Substitutions in a minibinder against ComEA

The target is competence protein ComEA from Pelagibaculum spongiae.

Target sequence: MATAESSTKSTLAQTAVQAESVIDINQASAEQIADALKGVGLSKAQAIVAYREVHGPFVKAEELIKVKGIGQSTVAKNIQRIQINLQ

Starting binder: SKESIVEYVEFLLELGREASPREYRIVRREAFSIARAYRRGELSDKEAEEELSKIFLRLLRAQ

All structures and binding outcomes here are computational predictions, and none has been measured.

The first variant is Ile5Arg, in the binder's first helix, where the isoleucine only grazes target Val54. The predicted outcome is a large decline in binding from the starting design. No reliable complex emerges, possibly because a long, charged side chain fits poorly beside the hydrophobic contacts around Val54.

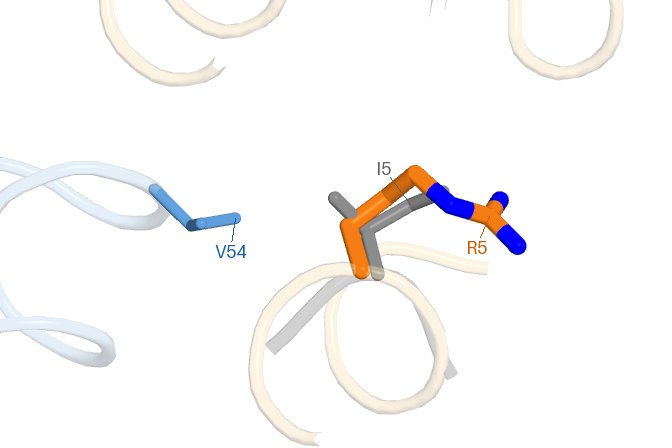
Ile5Arg near target Val54, with the old side chain in gray, the new one in orange and the target in blue. The close-ups each come from a single predicted structure, whose polar contacts are dashed; a bond that most other predictions lack is treated as absent in the text.

Glu10Lys reverses the charge of a binder residue resting against target Ala47. The modelling suggests much looser binding than for the starting design. The binder cannot be placed with confidence, so I can only infer that lysine's charge or length is unwelcome here.

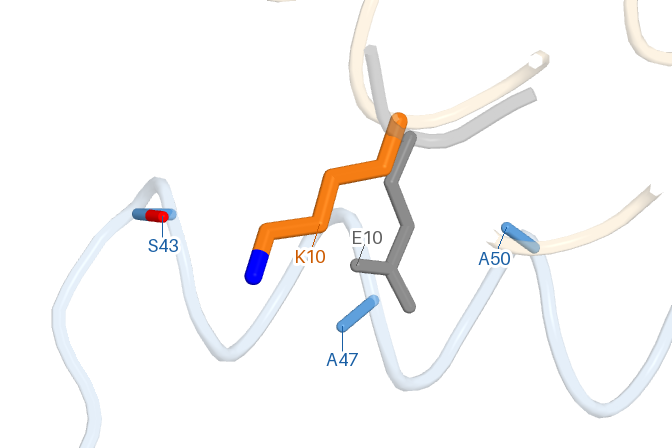
Glu10Lys with target Ser43, Ala47 and Ala50.

Leu13Lys replaces a leucine that lies against target Gln46. This variant is predicted to bind far less tightly than the starting design. Its docking is uncertain, and a plausible cost is burying a charge where a nonpolar side chain sat.

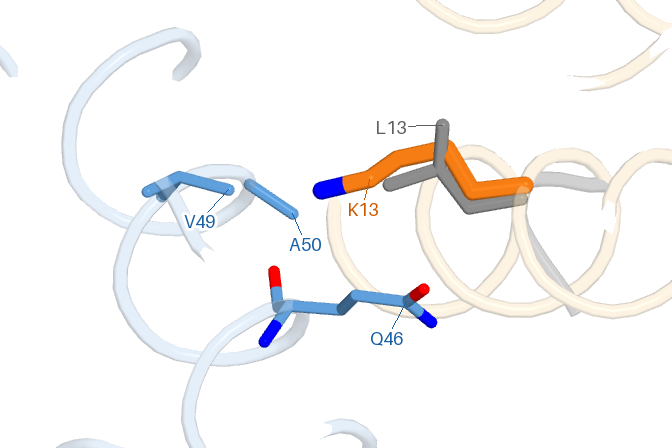
Leu13Lys overlaid on the earlier pose, with target Gln46, Val49 and Ala50.

Glu18Arg reverses a first-helix charge that has no consistent contact with the target. The computed outcome is an improvement, making this the best design so far. The arginine finds no steady partner either, so direct contacts do not explain the gain.

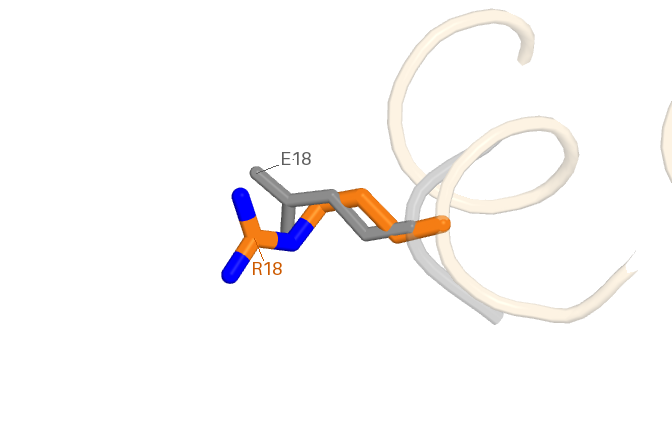
Glu18Arg, with no target residue close enough to draw.

With Arg18 carried forward, Lys2Pro changes a residue at the start of the first helix that leans on target Val54 and His55. The modelled complex suggests looser binding than for the best design so far. Proline only brushes those two residues, probably because its compact ring lacks lysine's reach.

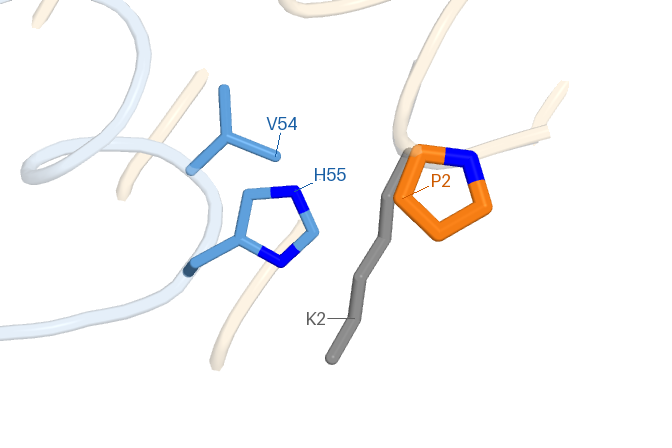
Lys2Pro with target Val54 and His55.

Arg39Lys is in the binder's second helix, where the arginine lies across target Val54, His55 and Gly56 and hydrogen-bonds to the backbone of target Arg52. The variant is expected to bind far less tightly. It has no dependable placement despite keeping the charge, which suggests that the end of this target helix needs arginine's flat guanidinium group and its hydrogen-bond donors.

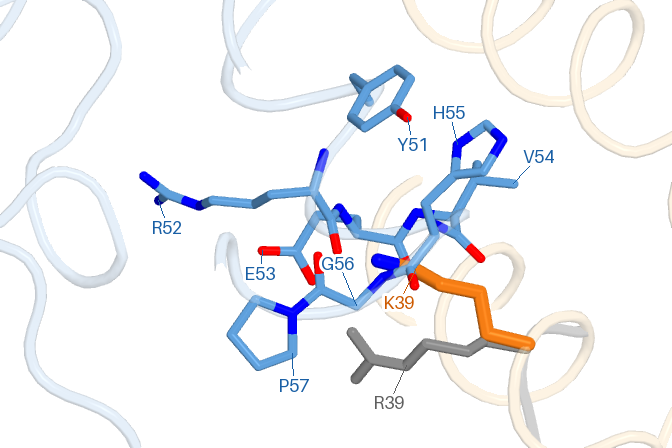
Arg39Lys overlaid on the earlier pose, with target Tyr51 through Pro57.

Phe32Leu removes a second-helix aromatic ring that covers target Val49 and Glu53. Predicted binding declines sharply. Leucine holds Val49 but loses Glu53, and binder Ala35 loses its contact with target Val54. In this background, the smaller side chain seems to fill the space less well.

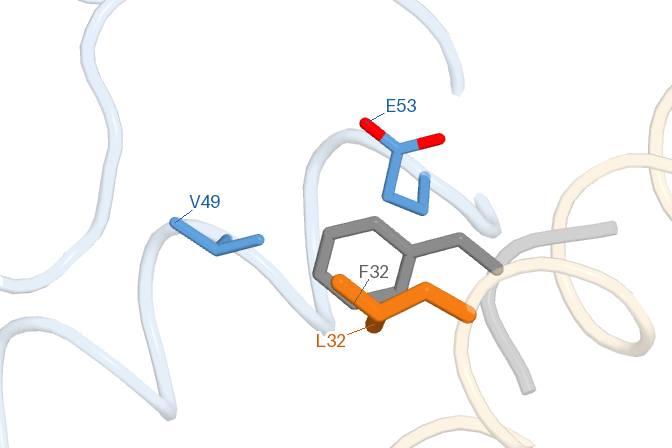
Phe32Leu with target Val49 and Glu53.

Glu7Asp shortens an acidic side chain that just reaches target Lys68. The model suggests that this loosens binding. Yet the aspartate forms a salt bridge with Lys68, and binder Ile5 now settles against target Val54, so the contacts do not account for the decline.

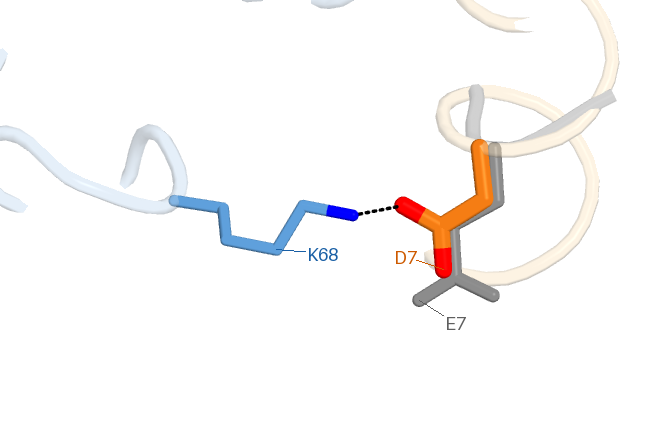
Glu7Asp with target Lys68.

Glu10Ala + Arg28Leu + Arg39Ile makes three charged binder residues nonpolar. On the target, the first touches Ala47, the second pairs with Glu31, and the third engages the Arg52 backbone and Val54 through Gly56. The variant is predicted to bind much less tightly, and no clear binding mode appears. Losing the arginines' polar interactions is a likely cause, though the three effects cannot be separated.

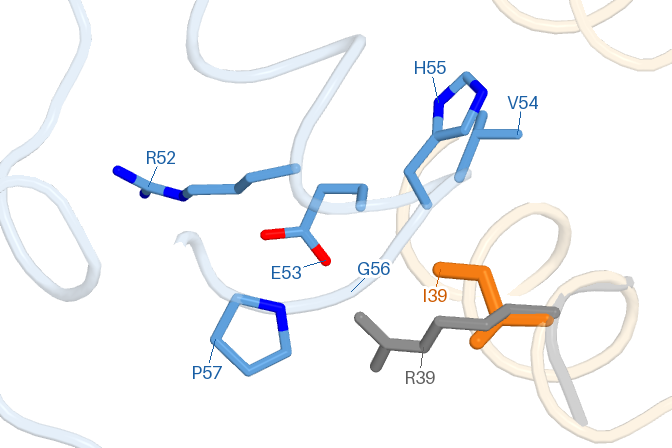
Arg39Ile overlaid on the earlier pose, with target Arg52 through Pro57.

Glu10Val + Glu14Gln + Phe32Leu alters the glutamate on target Ala47, another that skims target Gln46, and the ring over target Val49 and Glu53. Predicted binding improves, and all three substitutions join Arg18 in the best design so far. Valine keeps the Ala47 contact, glutamine lightly touches target Ser43 and Gln46, and leucine now reaches both Val49 and Glu53. Binder Arg36 adds packing against Glu53, while binder Ala35 again loses target Val54. Valine may suit the small, nonpolar alanine better than glutamate does, but no single substitution can take the credit. Since Phe32Leu alone fares badly, its companions appear to offset or alter its effect.

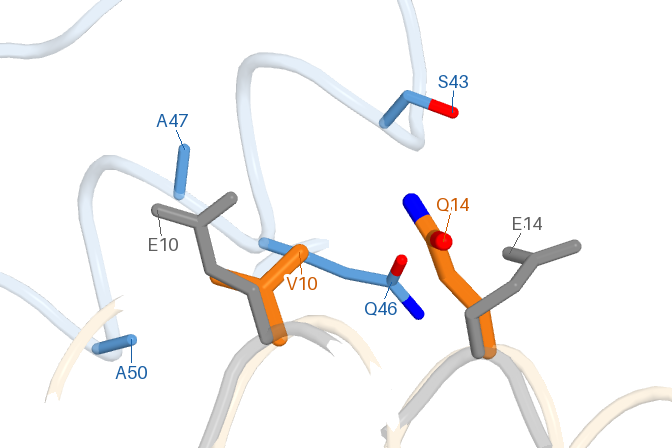
Glu10Val + Glu14Gln with target Ser43, Gln46, Ala47 and Ala50.

Leu13Thr + Leu32Arg + Arg39Glu changes the leucine on target Gln46, the leucine on target Val49 and Glu53, and the arginine now bonded to the Glu53 backbone. The calculation suggests far looser binding, with no trustworthy arrangement of the two chains. Both leucines' hydrophobic packing is presumably compromised, and the new glutamate would face backbone carbonyls to which it cannot donate a hydrogen bond.

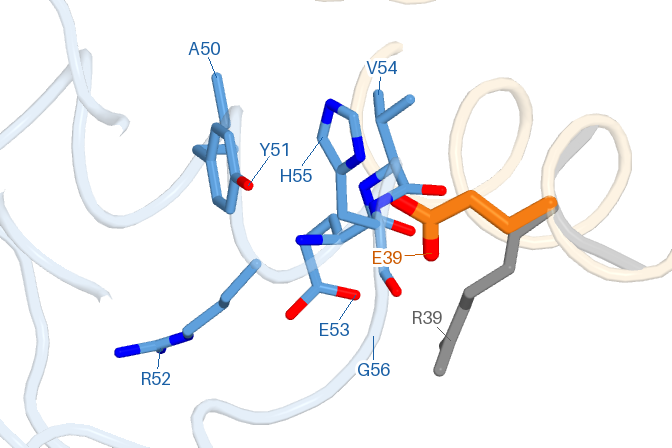
Arg39Glu overlaid on the earlier pose, with target Ala50 through Gly56.

Arg17Met + Tyr38Glu + Arg39Leu replaces residues that contact, respectively, target Leu42, Val54 and the stretch from Glu53 to Gly56. This variant is expected to bind much more weakly than the best design so far. Its position on the target is unresolved. Stripping both the tyrosine and the arginine from around Val54 may be responsible, although the methionine could contribute.

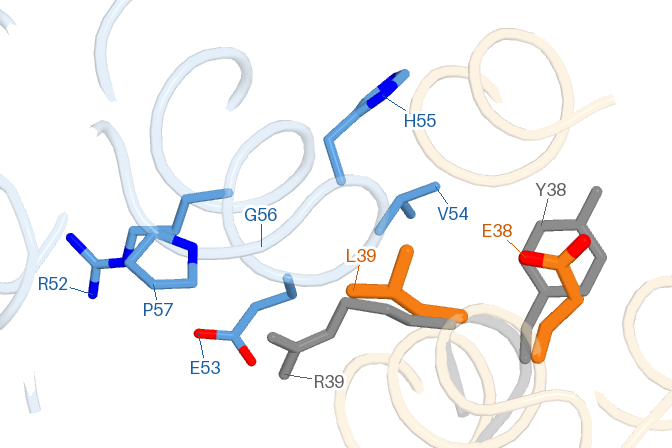
Tyr38Glu + Arg39Leu overlaid on the earlier pose, with target Arg52 through Pro57.

Arg17Tyr changes only the arginine lying against target Leu42. The predicted outcome is an improvement, and the tyrosine is carried forward. It keeps the Leu42 contact, and binder Gln14 gains a hydrogen bond to target Ser43. An aromatic ring is probably a better partner for leucine than a flexible, charged chain is.

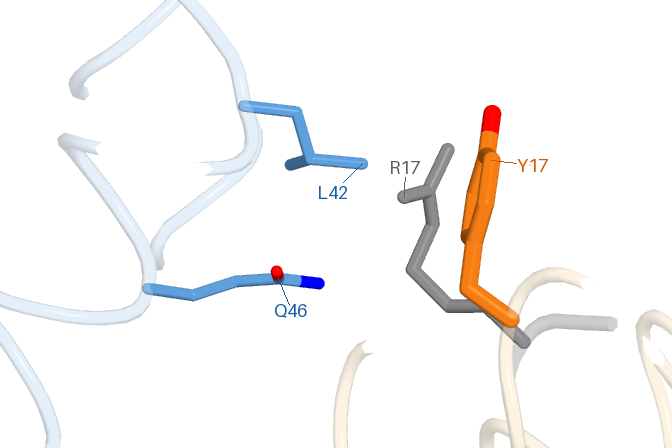
Arg17Tyr with target Leu42 and Gln46.

Leu13Met puts an unbranched side chain in place of the leucine on target Gln46. The modelled complex suggests essentially unchanged binding, so leucine stays. Methionine makes the same contact, consistent with a site that accepts medium-sized nonpolar residues more readily than lysine.

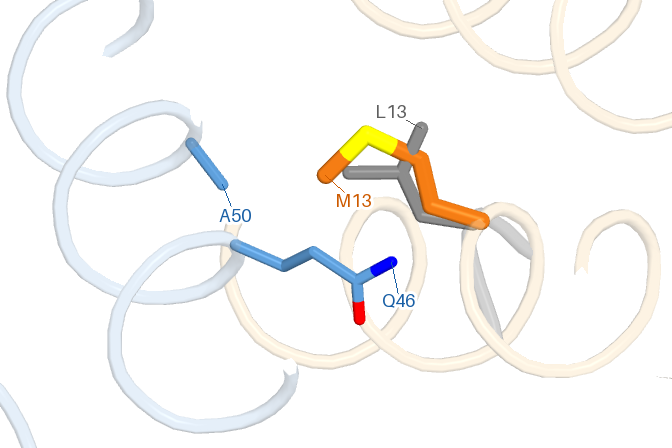
Leu13Met with target Gln46 and Ala50.

Lys2Glu + Val10Glu + Tyr17Ile alters contacts along the first helix, with target Val54 and His55, Ala47, and Leu42, respectively. The variant is predicted to bind far less tightly, and yields no convincing complex. Earlier designs accommodate glutamate at position 10, so the loss may reflect added negative charge combined with poorer packing at both ends of the helix.

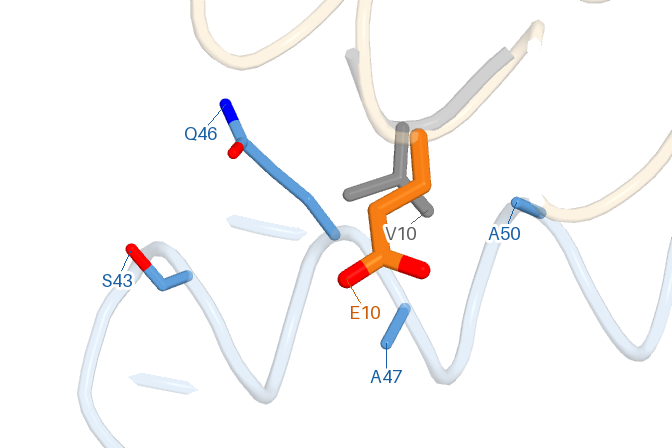
Val10Glu with target Ser43, Gln46, Ala47 and Ala50.

Glu50Arg reverses a charge in the binder's third helix, at a position with no regular target contact. Computed binding is about the same, and the substitution is not kept. The arginine gains no partner, while binder Glu7 loses its salt bridge to target Lys68 and binder Leu32 loses target Glu53. Neither contact therefore seems essential in this background.

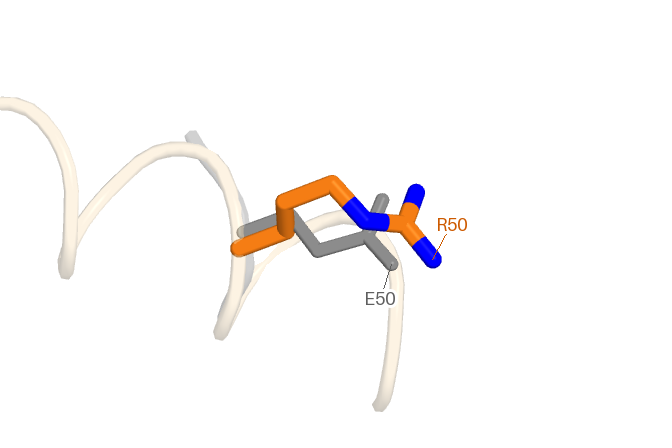
Glu50Arg, with no target residue near enough to show.

Val27Ala trims a second-helix residue that does not consistently meet the target. The model suggests little change in binding, and valine stays. Alanine makes no lasting contact either, which probably explains the indifference.

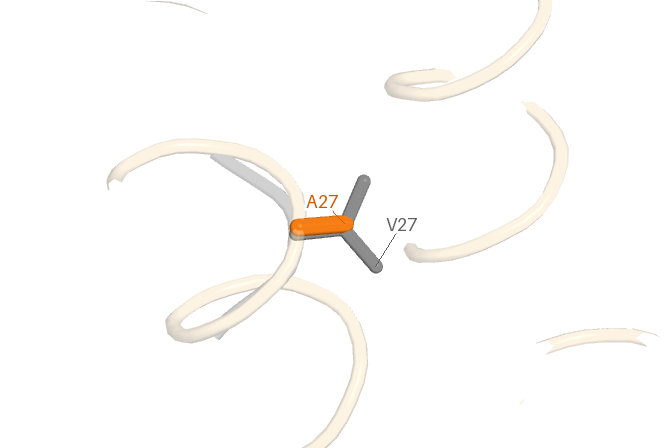
Val27Ala, with no target residue within drawing range.

Phe11Tyr adds a hydroxyl to a first-helix ring with no stable target contact. This variant is predicted to bind about as tightly as the best design so far and is not kept. The tyrosine also stays off the target, so its hydroxyl apparently adds nothing to the interface.

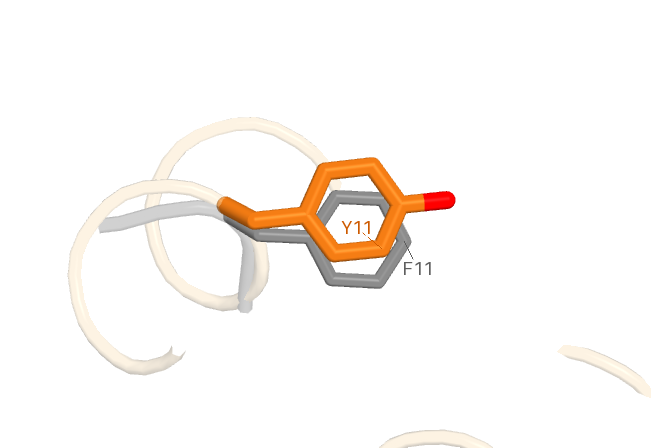
Phe11Tyr, with no target residue close enough to include.

The best design overall carries Glu10Val + Glu14Gln + Arg17Tyr + Glu18Arg + Phe32Leu. Its interface is modelled with confidence, and its predicted binding is far better than that of the starting design.

Final binder: SKESIVEYVVFLLQLGYRASPREYRIVRREALSIARAYRRGELSDKEAEEELSKIFLRLLRAQ

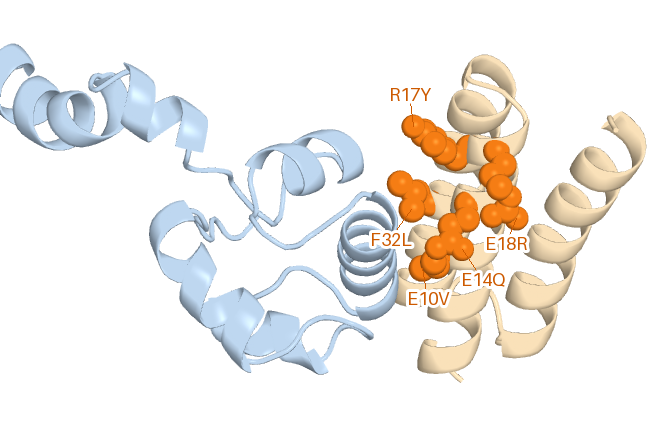
The final complex, with the target in pale blue, the binder in pale orange and side chains that differ from the start as orange spheres.

Against this target, the predictions favor a binder whose first helix presents a mostly uncharged face. Binder Val6, Val9 and Val10 cover target Ala47, Ala50, Tyr51 and Val54, and leucine or methionine at position 13 lies on target Gln46. Binder Gln14 hydrogen-bonds to target Ser43, tyrosine is favored over arginine at position 17 against target Leu42, and the long Lys2 reaches target Val54 and His55.

On the second helix, they favor keeping Arg39 against target Val54 through Gly56, since every variant lacking it fares far worse, even with lysine in its place. Binder Tyr38 also covers Val54, and position 32 supplies a hydrophobic contact to target Val49, with leucine favored only alongside Val10 and Gln14. Binder Tyr24 hydrogen-bonds to target Glu31 and Gln46, while binder Arg28 and Arg36 pair with target Glu31 and Glu53, respectively, though none of these three is tested alone.

The predictions argue against arginine at binder position 5, lysine at 10 or 13, proline at 2 and aspartate at 7. Away from the contacts, they favor Arg18 and are indifferent to the substitutions tried at 11, 27 and 50.